# A nanobody against a dinitrogenase iron-molybdenum cofactor biosynthesis domain-containing protein

The target was a dinitrogenase iron-molybdenum cofactor biosynthesis domain-containing protein from the FCB group.

Target sequence: MENKMEKVLYAVPAIGGKLSPHFGHSENFVIVETENNVITKQYSLDPPEHVPGAYPSFLAGKGVNFVIAGGMGQRAVDIFTQNGITVIIGADSIEPNILVKAHLDNLLETGNNSCDSEHHGHEGDHEHHHHN

Starting nanobody, numbered sequentially along the chain: QVQLVESGGGLVQAGASLRLSCAASGSALSSGRYLMGWYRQAPGKQRELVAAIFSERDSINYADSVKGRFTISRDRAKNMVYLQMNSLKPEDTAVYYCNFYSRPGGRPVLSWGQGTQVTVSS

Backbone model:
């Protein structure tokens, strides 16, 4: 089987060696590099000054493909998305390498959603909304 | 829920070998999809990865500091995970913790053992 050697970068905002529950209040970003679904390298980057849009632009400039975060404001999610970065929200505040390995092994998302081949009640959601 | 029991720690001379064992039990094991691994914590330091292995296949990662010296393995039938530690150095002195992580039904299950002390003297 022929595979391209493709490097994929994850960024995990961290505090105290674990994922920070709040994206904007991390001590550093733990960068985890992977190749062919194997973690190959891990290092930390100091965050830039905390101004609007600085973190997504900074990480996009480093070539980050994924961000794993606990909580993140919608504006930041939008900016990451505009920069082609996939954001994984709601992750547990645990060691970043556990989270990245869990994602590579499909523990964080697709195991629960993508394996459902049964017929779905697939409907548009009908809720009461308060428009702003 | 998962309970983890570590064993195999001790005091050894530099260059020696030890084998740690972790026995896992509990309902979350029935999902069949989980990570187990070993972490260590030296006094005054944060807990750090040593090795991790995925339940469904040999998807293994090691910390750089132990690569080539330590080997993680498992016995699926007994729900055991092992850490073979060769060429031990004083820097390997720490409490070693077994870890379990899974998200059955999208809900996280995270468990740590009580730890087993490994002390490597010069």
């Amino acid at each position: 089987m022929e595979n391209k050697m493709e490097k994929v970068l994850y960024a995990v905002p961290a505090i105290g060696g674990k994922l920070s529950p709040h994206f904007g209040h991390s001590e550093n970003f733990v960068i985890v590099e992977t190749e062919n679904n194997v973690i190959t390298k891990q290092y930390s980057l100091d965050p830039p000054e905390h101004v609007p849009g600085a973190y997504p632009s900074f990480l996009a400039g480093k070539g980050v493909n994924f961000v794993i975060a606990g909580g993140m404001g919608q504006r930041a999610v939008d900016i990451f998305t505009q920069n082609g970065i996939t954001v994984i929200i709601g992750a547990d505040s645990i060691e970043p390498n556990i989270l990245v390995k869990a994602h590579l092994d499909n523990l964080l998302e697709t195991g629960n959603n993508s394996c459902d081949s049964e017929h779905h009640g697939h409907e548009g959601d009908h809720e009461h909304h308060h428009h702003n | 829920q998962v309970q983890l029991v570590e064993s195999g720690g001790g005091l050894v001379q530099a260059g020696a070998s030890l084998r740690l064992s972790c026995a896992a039990s509990g309902s979350a094991l029935s999902s069949g999809r989980y990570l187990m691994g070993w972490y260590r914590q030296a006094p005054g330091k944060q807990r750090e990865l040593v090795a991790a292995i995925f339940s469904e296949r040999d998807s293994i990662n090691y910390a750089d500091s132990v690569k080539g010296r330590f080997t993680i393995s498992r016995d699926r039938a007994k729900n055991m995970v092992y850490l073979q530690m060769n060429s031990l150095k004083p820097e390997d002195t720490a409490v070693y913790y077994c870890n379990f992580y899974s998200r059955p039904g999208g809900r996280p299950v995270l468990s740590w053992g009580q730890g087993t002390q490994v002390t490597v003297s010069s």

All structures and outcomes described here are computed predictions, with no experimental measurement behind them.

## CDR1, CDR2 and the binder's position 101

The first variant combined R33L and L35F in CDR1 with A52P in CDR2. It came out far behind the starting design in the prediction. The binder's R33 had hydrogen-bonded to the backbone of target D105 and N106, while its L35 had rested against target K101, A102 and L107. The binder's A52 had only grazed target K101. The variant could not be placed reliably on the target. Leucine cannot make arginine's side-chain hydrogen bonds, phenylalanine needs extra room and proline restricts the backbone, so any of the three might have been responsible.

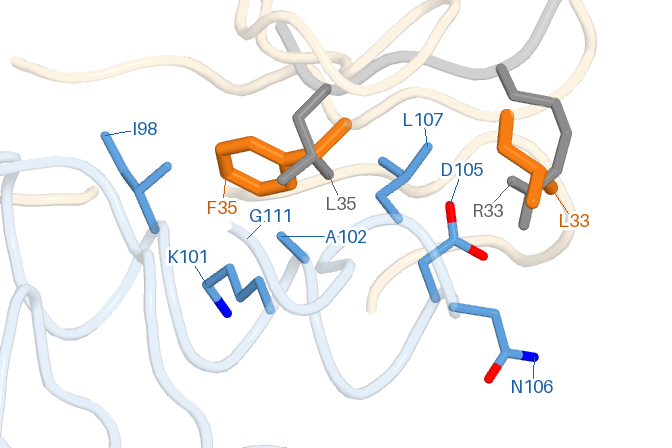
L35F and R33L are shown near target K101, A102, D105, N106 and L107, with old side chains in gray, new ones in orange and target residues in blue. In every panel, a dashed line is a polar contact in that particular model; the text counts only contacts that most of the models share.

N61D in CDR2 and Y101R in CDR3 were tried together and were expected to hurt. The binder's Y101 had hydrogen-bonded to target D92 and packed against I94, I98, A102 and L108. In a shifted pose, the arginine formed a salt bridge with D92 and touched L107, but lost that broad hydrophobic contact. The binder's D61 gave up target I39 for a salt bridge with K101, a hydrogen bond to N97 and contact with I98. The new charge pairs apparently did not repay the lost packing.

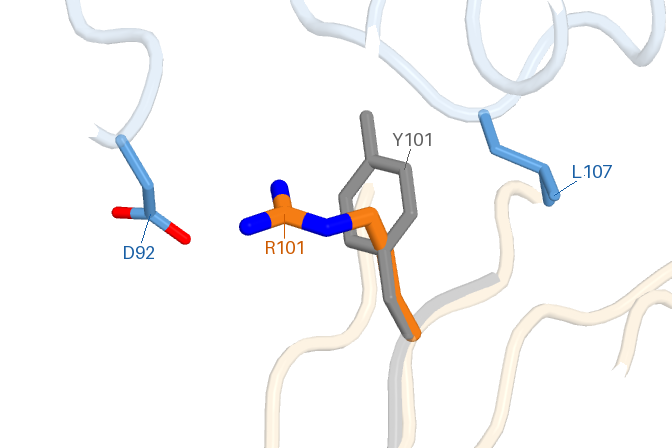
Y101R is shown with target D92 and L107, with the old binder laid onto the new pose.

Y101R alone fell far behind in the prediction. No dependable pose remained to compare with the tyrosine's. This isolated the substitution as harmful and suggested that N61D had cushioned it in the previous variant. A flexible, charged side chain seemed a poor replacement for a ring lying among hydrophobic residues. The starting design remained the incumbent, or best design so far.

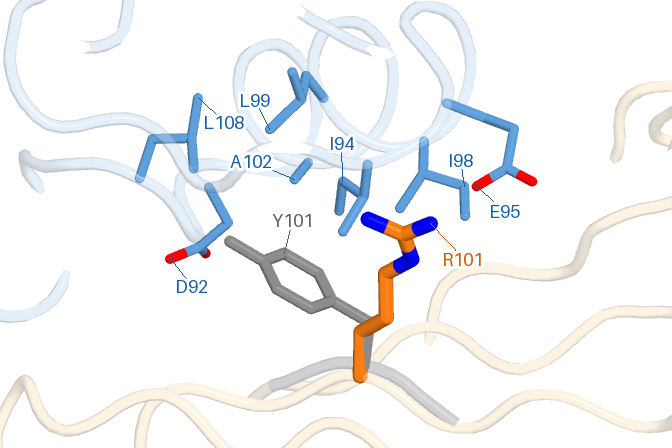
Y101R is shown near target D92, I94, I98, A102 and L108, with the variant laid onto the earlier design's pose.

## The binder's face toward target K101, D105 and N106

The next variant paired Y34W in CDR1 with S59G in CDR2. It came out ahead in the prediction and became the incumbent. At binder position 34, either ring only brushed target L107. Glycine at 59 kept a backbone hydrogen bond to target K101 but dropped the serine's other hydrogen bonds to K101 and D105. The binder's R57 also lost its salt bridge with D105. These contacts did not explain the gain, and neither mutation could be credited alone.

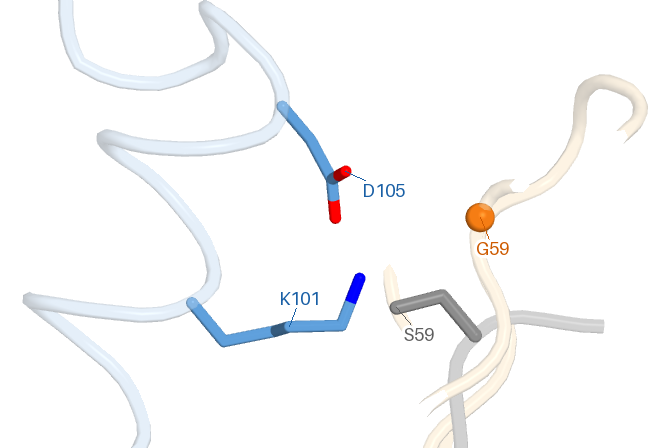
S59G is shown beside target K101 and D105.

R33L and L35W, both in CDR1, were expected to hurt greatly. In the incumbent, the binder's R33 bonded to the backbone of target D105 and N106, and its L35 sat against target K101 and A102. The variant had no trustworthy pose. As in the first variant, a lost hydrogen-bond donor was confounded with a bulkier side chain at 35.

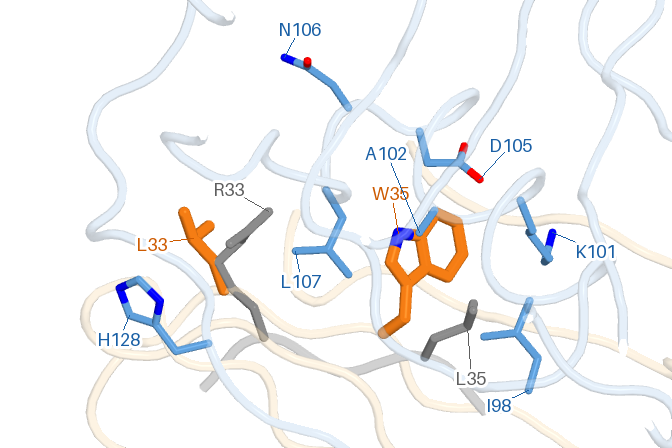
L35W and R33L are shown near target K101, A102, D105, N106 and L107.

Combining R33S with R103Q in CDR3 also left the design far behind in the prediction, with its placement uncertain. The binder's R103 had formed a salt bridge with target D92 and leaned on L108. Glutamine has no charge to offer, and serine at 33 was probably too short to reach the target backbone. Either loss could have mattered.

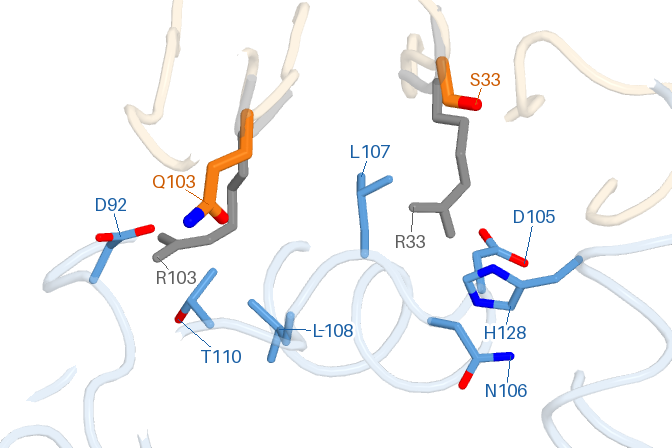
R103Q and R33S are shown near target D92, D105, N106 and L108, with the variant laid onto the earlier design's pose.

For R33Y with N61M, the prediction was again far behind the incumbent. The binder's N61 had lain against target V38, I39 and K101 and hydrogen-bonded to the backbone of I39, at the edge of the site on a strand. Methionine lacks the amide suited to that bond. No reliable pose emerged, as in every variant so far that removed the positive charge at 33, although that change was never made alone.

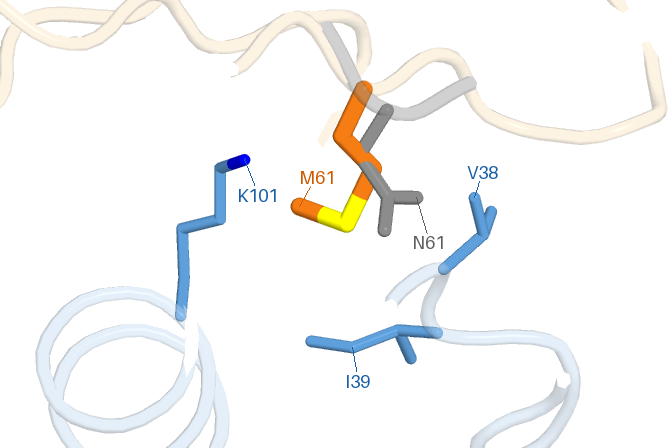
N61M is shown beside target V38, I39 and K101.

The conservative CDR2 mutation I60L came out behind in the prediction. Both side chains made only glancing contact with target V38 and K101. Elsewhere, the binder's L35 and L49 gained packing against target I98 and N97, respectively, while its A52 and W112 lost contact with K101 and I98. The altered branching may have nudged neighboring residues, but the contacts gave no clear cause. The incumbent kept its isoleucine.

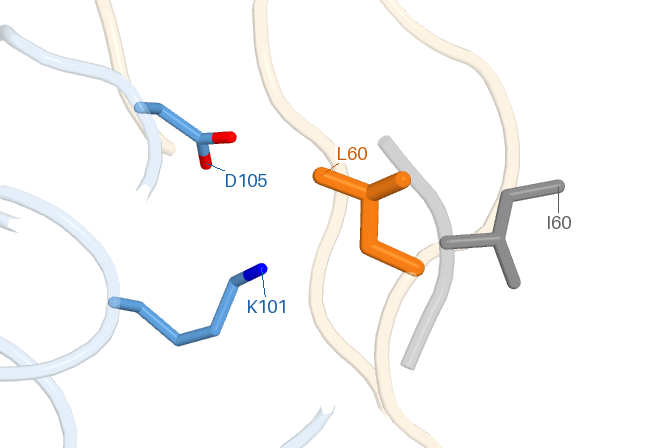
I60L is shown near target K101 and D105.

Three mutations came next: R33K, A52M and F54N. Together they were expected to help, and all were carried forward. The binder's K33 kept the hydrogen bond to the backbone of target N106, though not the one to D105. Its M52 reached target I98 as well as K101, extending the packing along the helix. At binder position 54, a ring lying against target D105 and L107 gave way to an amide that hydrogen-bonded to D105. Better hydrophobic filling and a polar partner for the carboxylate were both plausible benefits, but their shares could not be separated.

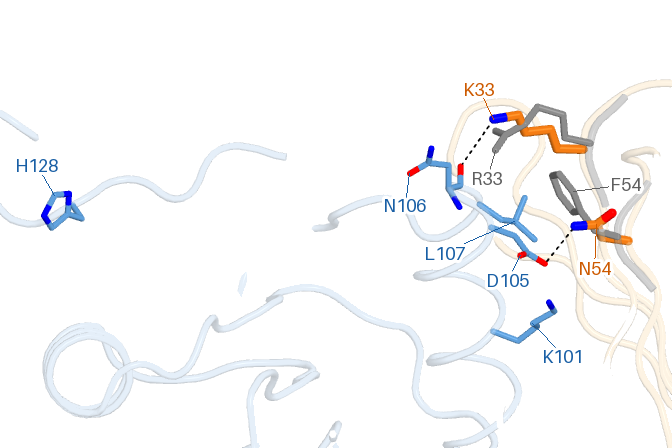
R33K and F54N are shown near target K101, D105, N106 and L107.

The reversion G59S made no appreciable difference in the prediction. The binder's glycine had by now been only marginally in contact with target K101, whereas serine hydrogen-bonded to both K101 and D105. Such bonds may do little more than replace bonds to water. The incumbent retained G59.

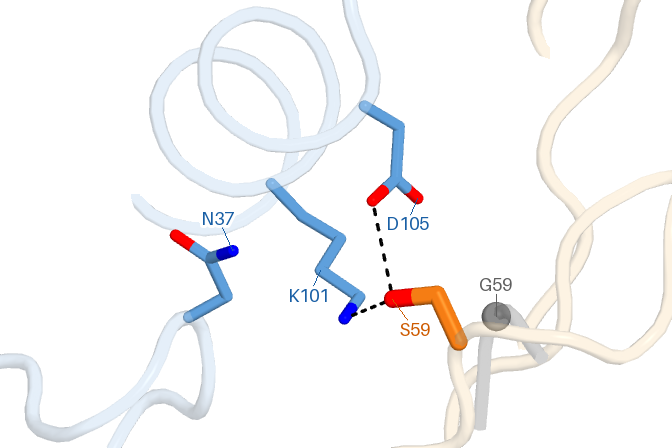
G59S is shown with target N37, K101 and D105.

## Around the target's aspartates, D92 and D105

Y101H in CDR3 was expected to hurt severely. The binder's tyrosine had been hydrogen-bonding to target D92 while packing against I94, I98, A102 and L107, and with histidine no credible pose was found. Histidine is aromatic, but shorter and more polar. Taken with Y101R, this suggested that the site needed both tyrosine's hydrophobic surface and the reach of its hydroxyl.

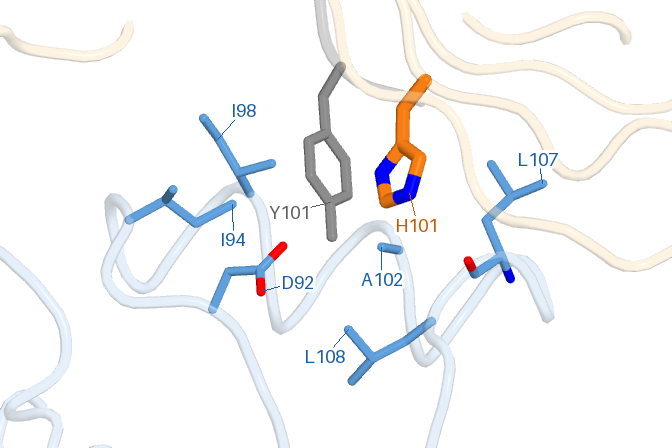
Y101H is shown near target D92, I94, I98, A102 and L107.

R103Y, also in CDR3, came out far behind in the prediction. The binder's arginine had made a salt bridge with target D92, whereas the tyrosine lay against target E109. Two other hydrogen bonds disappeared as well, from binder Y101 to target D92 and from binder K33 to target N106. The charge pair therefore seemed to steady more of the interface than its own corner.

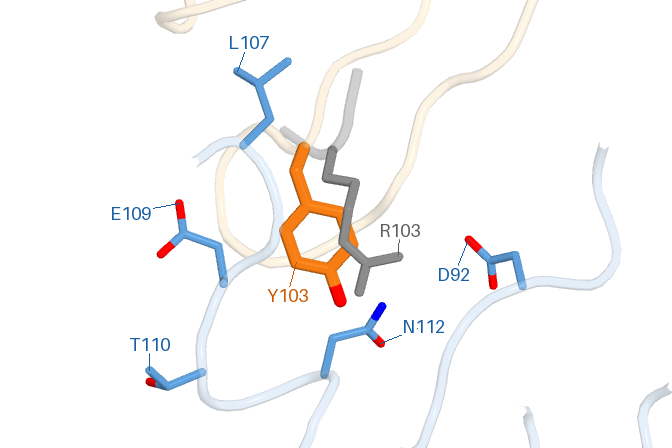
R103Y is shown with target D92, L107 and E109.

The CDR2 pair N54D and G59S was expected to hurt. The binder's N54 had hydrogen-bonded to target D105, and aspartate instead put one negative charge beside another. The binder's S59 bonded to target K101 and D105, and its R57 regained a salt bridge with D105, but these did not compensate. Since G59S alone had been neutral, repulsion at position 54 was the likely cause.

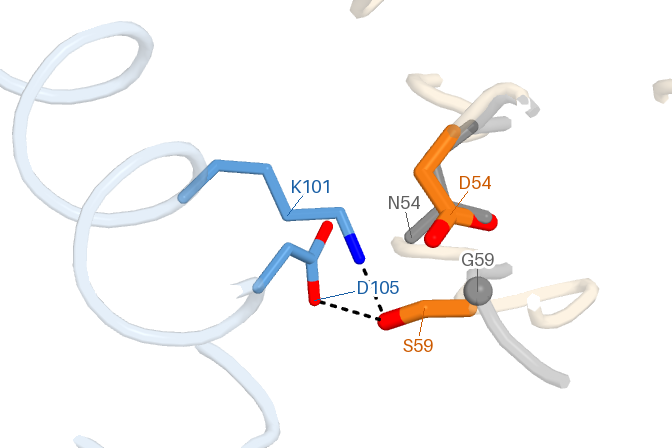
G59S and N54D are shown beside target K101 and D105.

## The CDR3 loop and the rim of the site

With G106H in CDR3, the prediction stayed about level with the incumbent. The binder's glycine had skimmed target E109, and histidine found no lasting partner. The position appeared to lie outside the working interface, and the mutation was not kept.

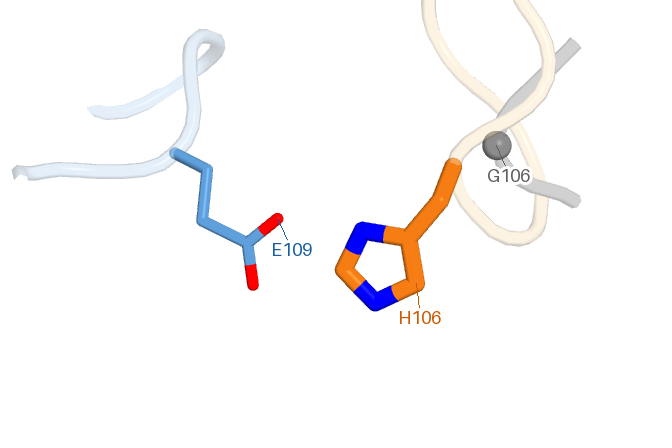
G106H is shown near target E109.

K33R together with G106D was expected neither to help nor to hurt, so the incumbent stood. The binder's R33 restored the hydrogen bond to the backbone of target D105 alongside that to N106. Its D106 only brushed target T110 and G111. The result was consistent with either long, basic side chain serving at 33 and with a tolerant position 106.

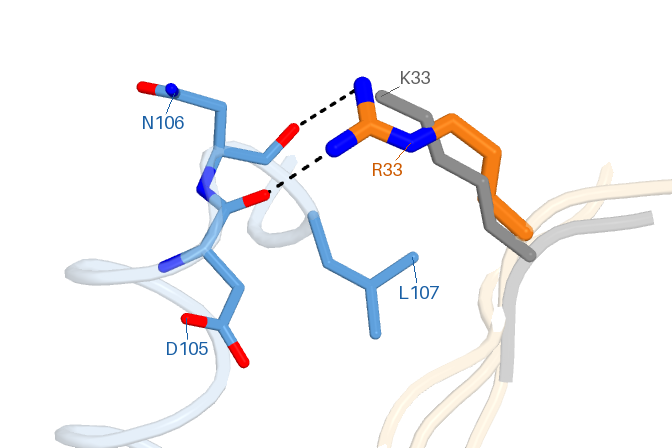
K33R is shown beside target D105, N106 and L107.

P108G in CDR3 came out ahead in the prediction and was adopted. The binder's proline had simply rested against target D92, whereas glycine made a backbone hydrogen bond to it. Proline lacks a backbone NH, so the mutation supplied a donor and probably let the loop settle closer. In keeping with this, the binder's R103 gained packing against target L107 and L108, and its L110 against target I98.

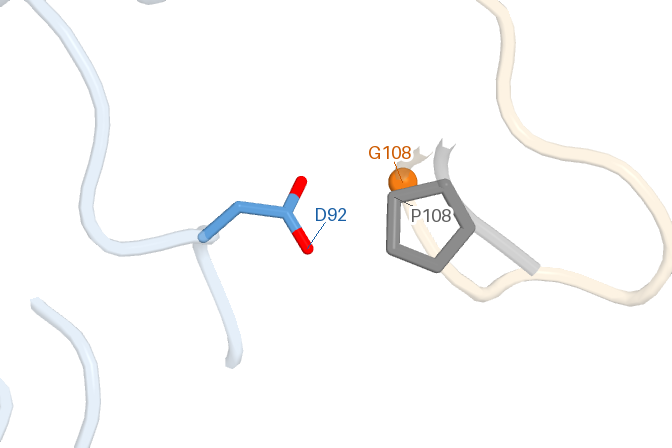
P108G is shown beside target D92.

## The complex as a whole

The best design carried R33K, Y34W, A52M, F54N, S59G and P108G. It came out far ahead of the starting nanobody in the prediction, and its interface was modelled with confidence.

Final sequence: QVQLVESGGGLVQAGASLRLSCAASGSALSSGKWLMGWYRQAPGKQRELVAMINSERDGINYADSVKGRFTISRDRAKNMVYLQMNSLKPEDTAVYYCNFYSRPGGRGVLSWGQGTQVTVSS

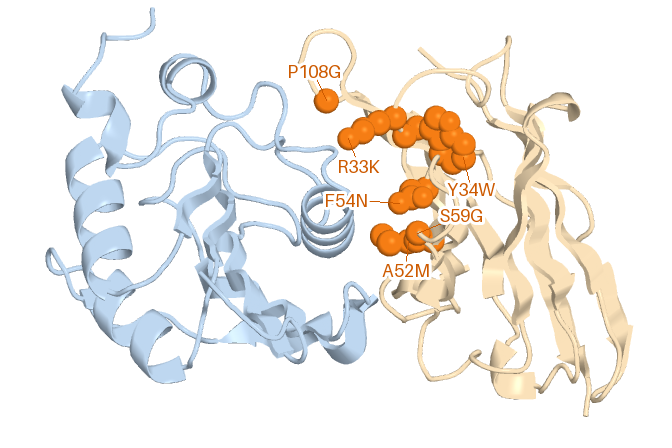
The whole final complex is shown with the target in pale blue, the binder in pale orange and the side chains that differ from the start as orange spheres.

## What the target asks of a binder

The predictions favored surrounding target D92 with complementary groups from CDR3: a tyrosine hydroxyl at binder position 101, an arginine at 103 and a backbone NH at 108, supplied by glycine. These positions had the clearest evidence, because each was mutated alone.

Beside these bonds, the favored design covered the target's hydrophobic patch of I94, I98, A102 and L107 with binder Y101, supported by L35, M52 and L110. Around the patch, the predictions favored lysine or arginine at binder position 33 for the backbone of target N106, and a neutral amide at 54 for target D105. Binder N61 bonded to the backbone of target I39, and framework Y39 to target N97. Binder positions 59 and 106 tolerated the alternatives tried.

The predictions argued against arginine or histidine at binder position 101, tyrosine at 103, leucine at 60 and a negative charge facing target D105. Uncharged residues at 33 and large rings at 35 also looked risky, although they appeared only in combination with other mutations. Extra hydrogen bonds or salt bridges did not by themselves guarantee a better predicted binder.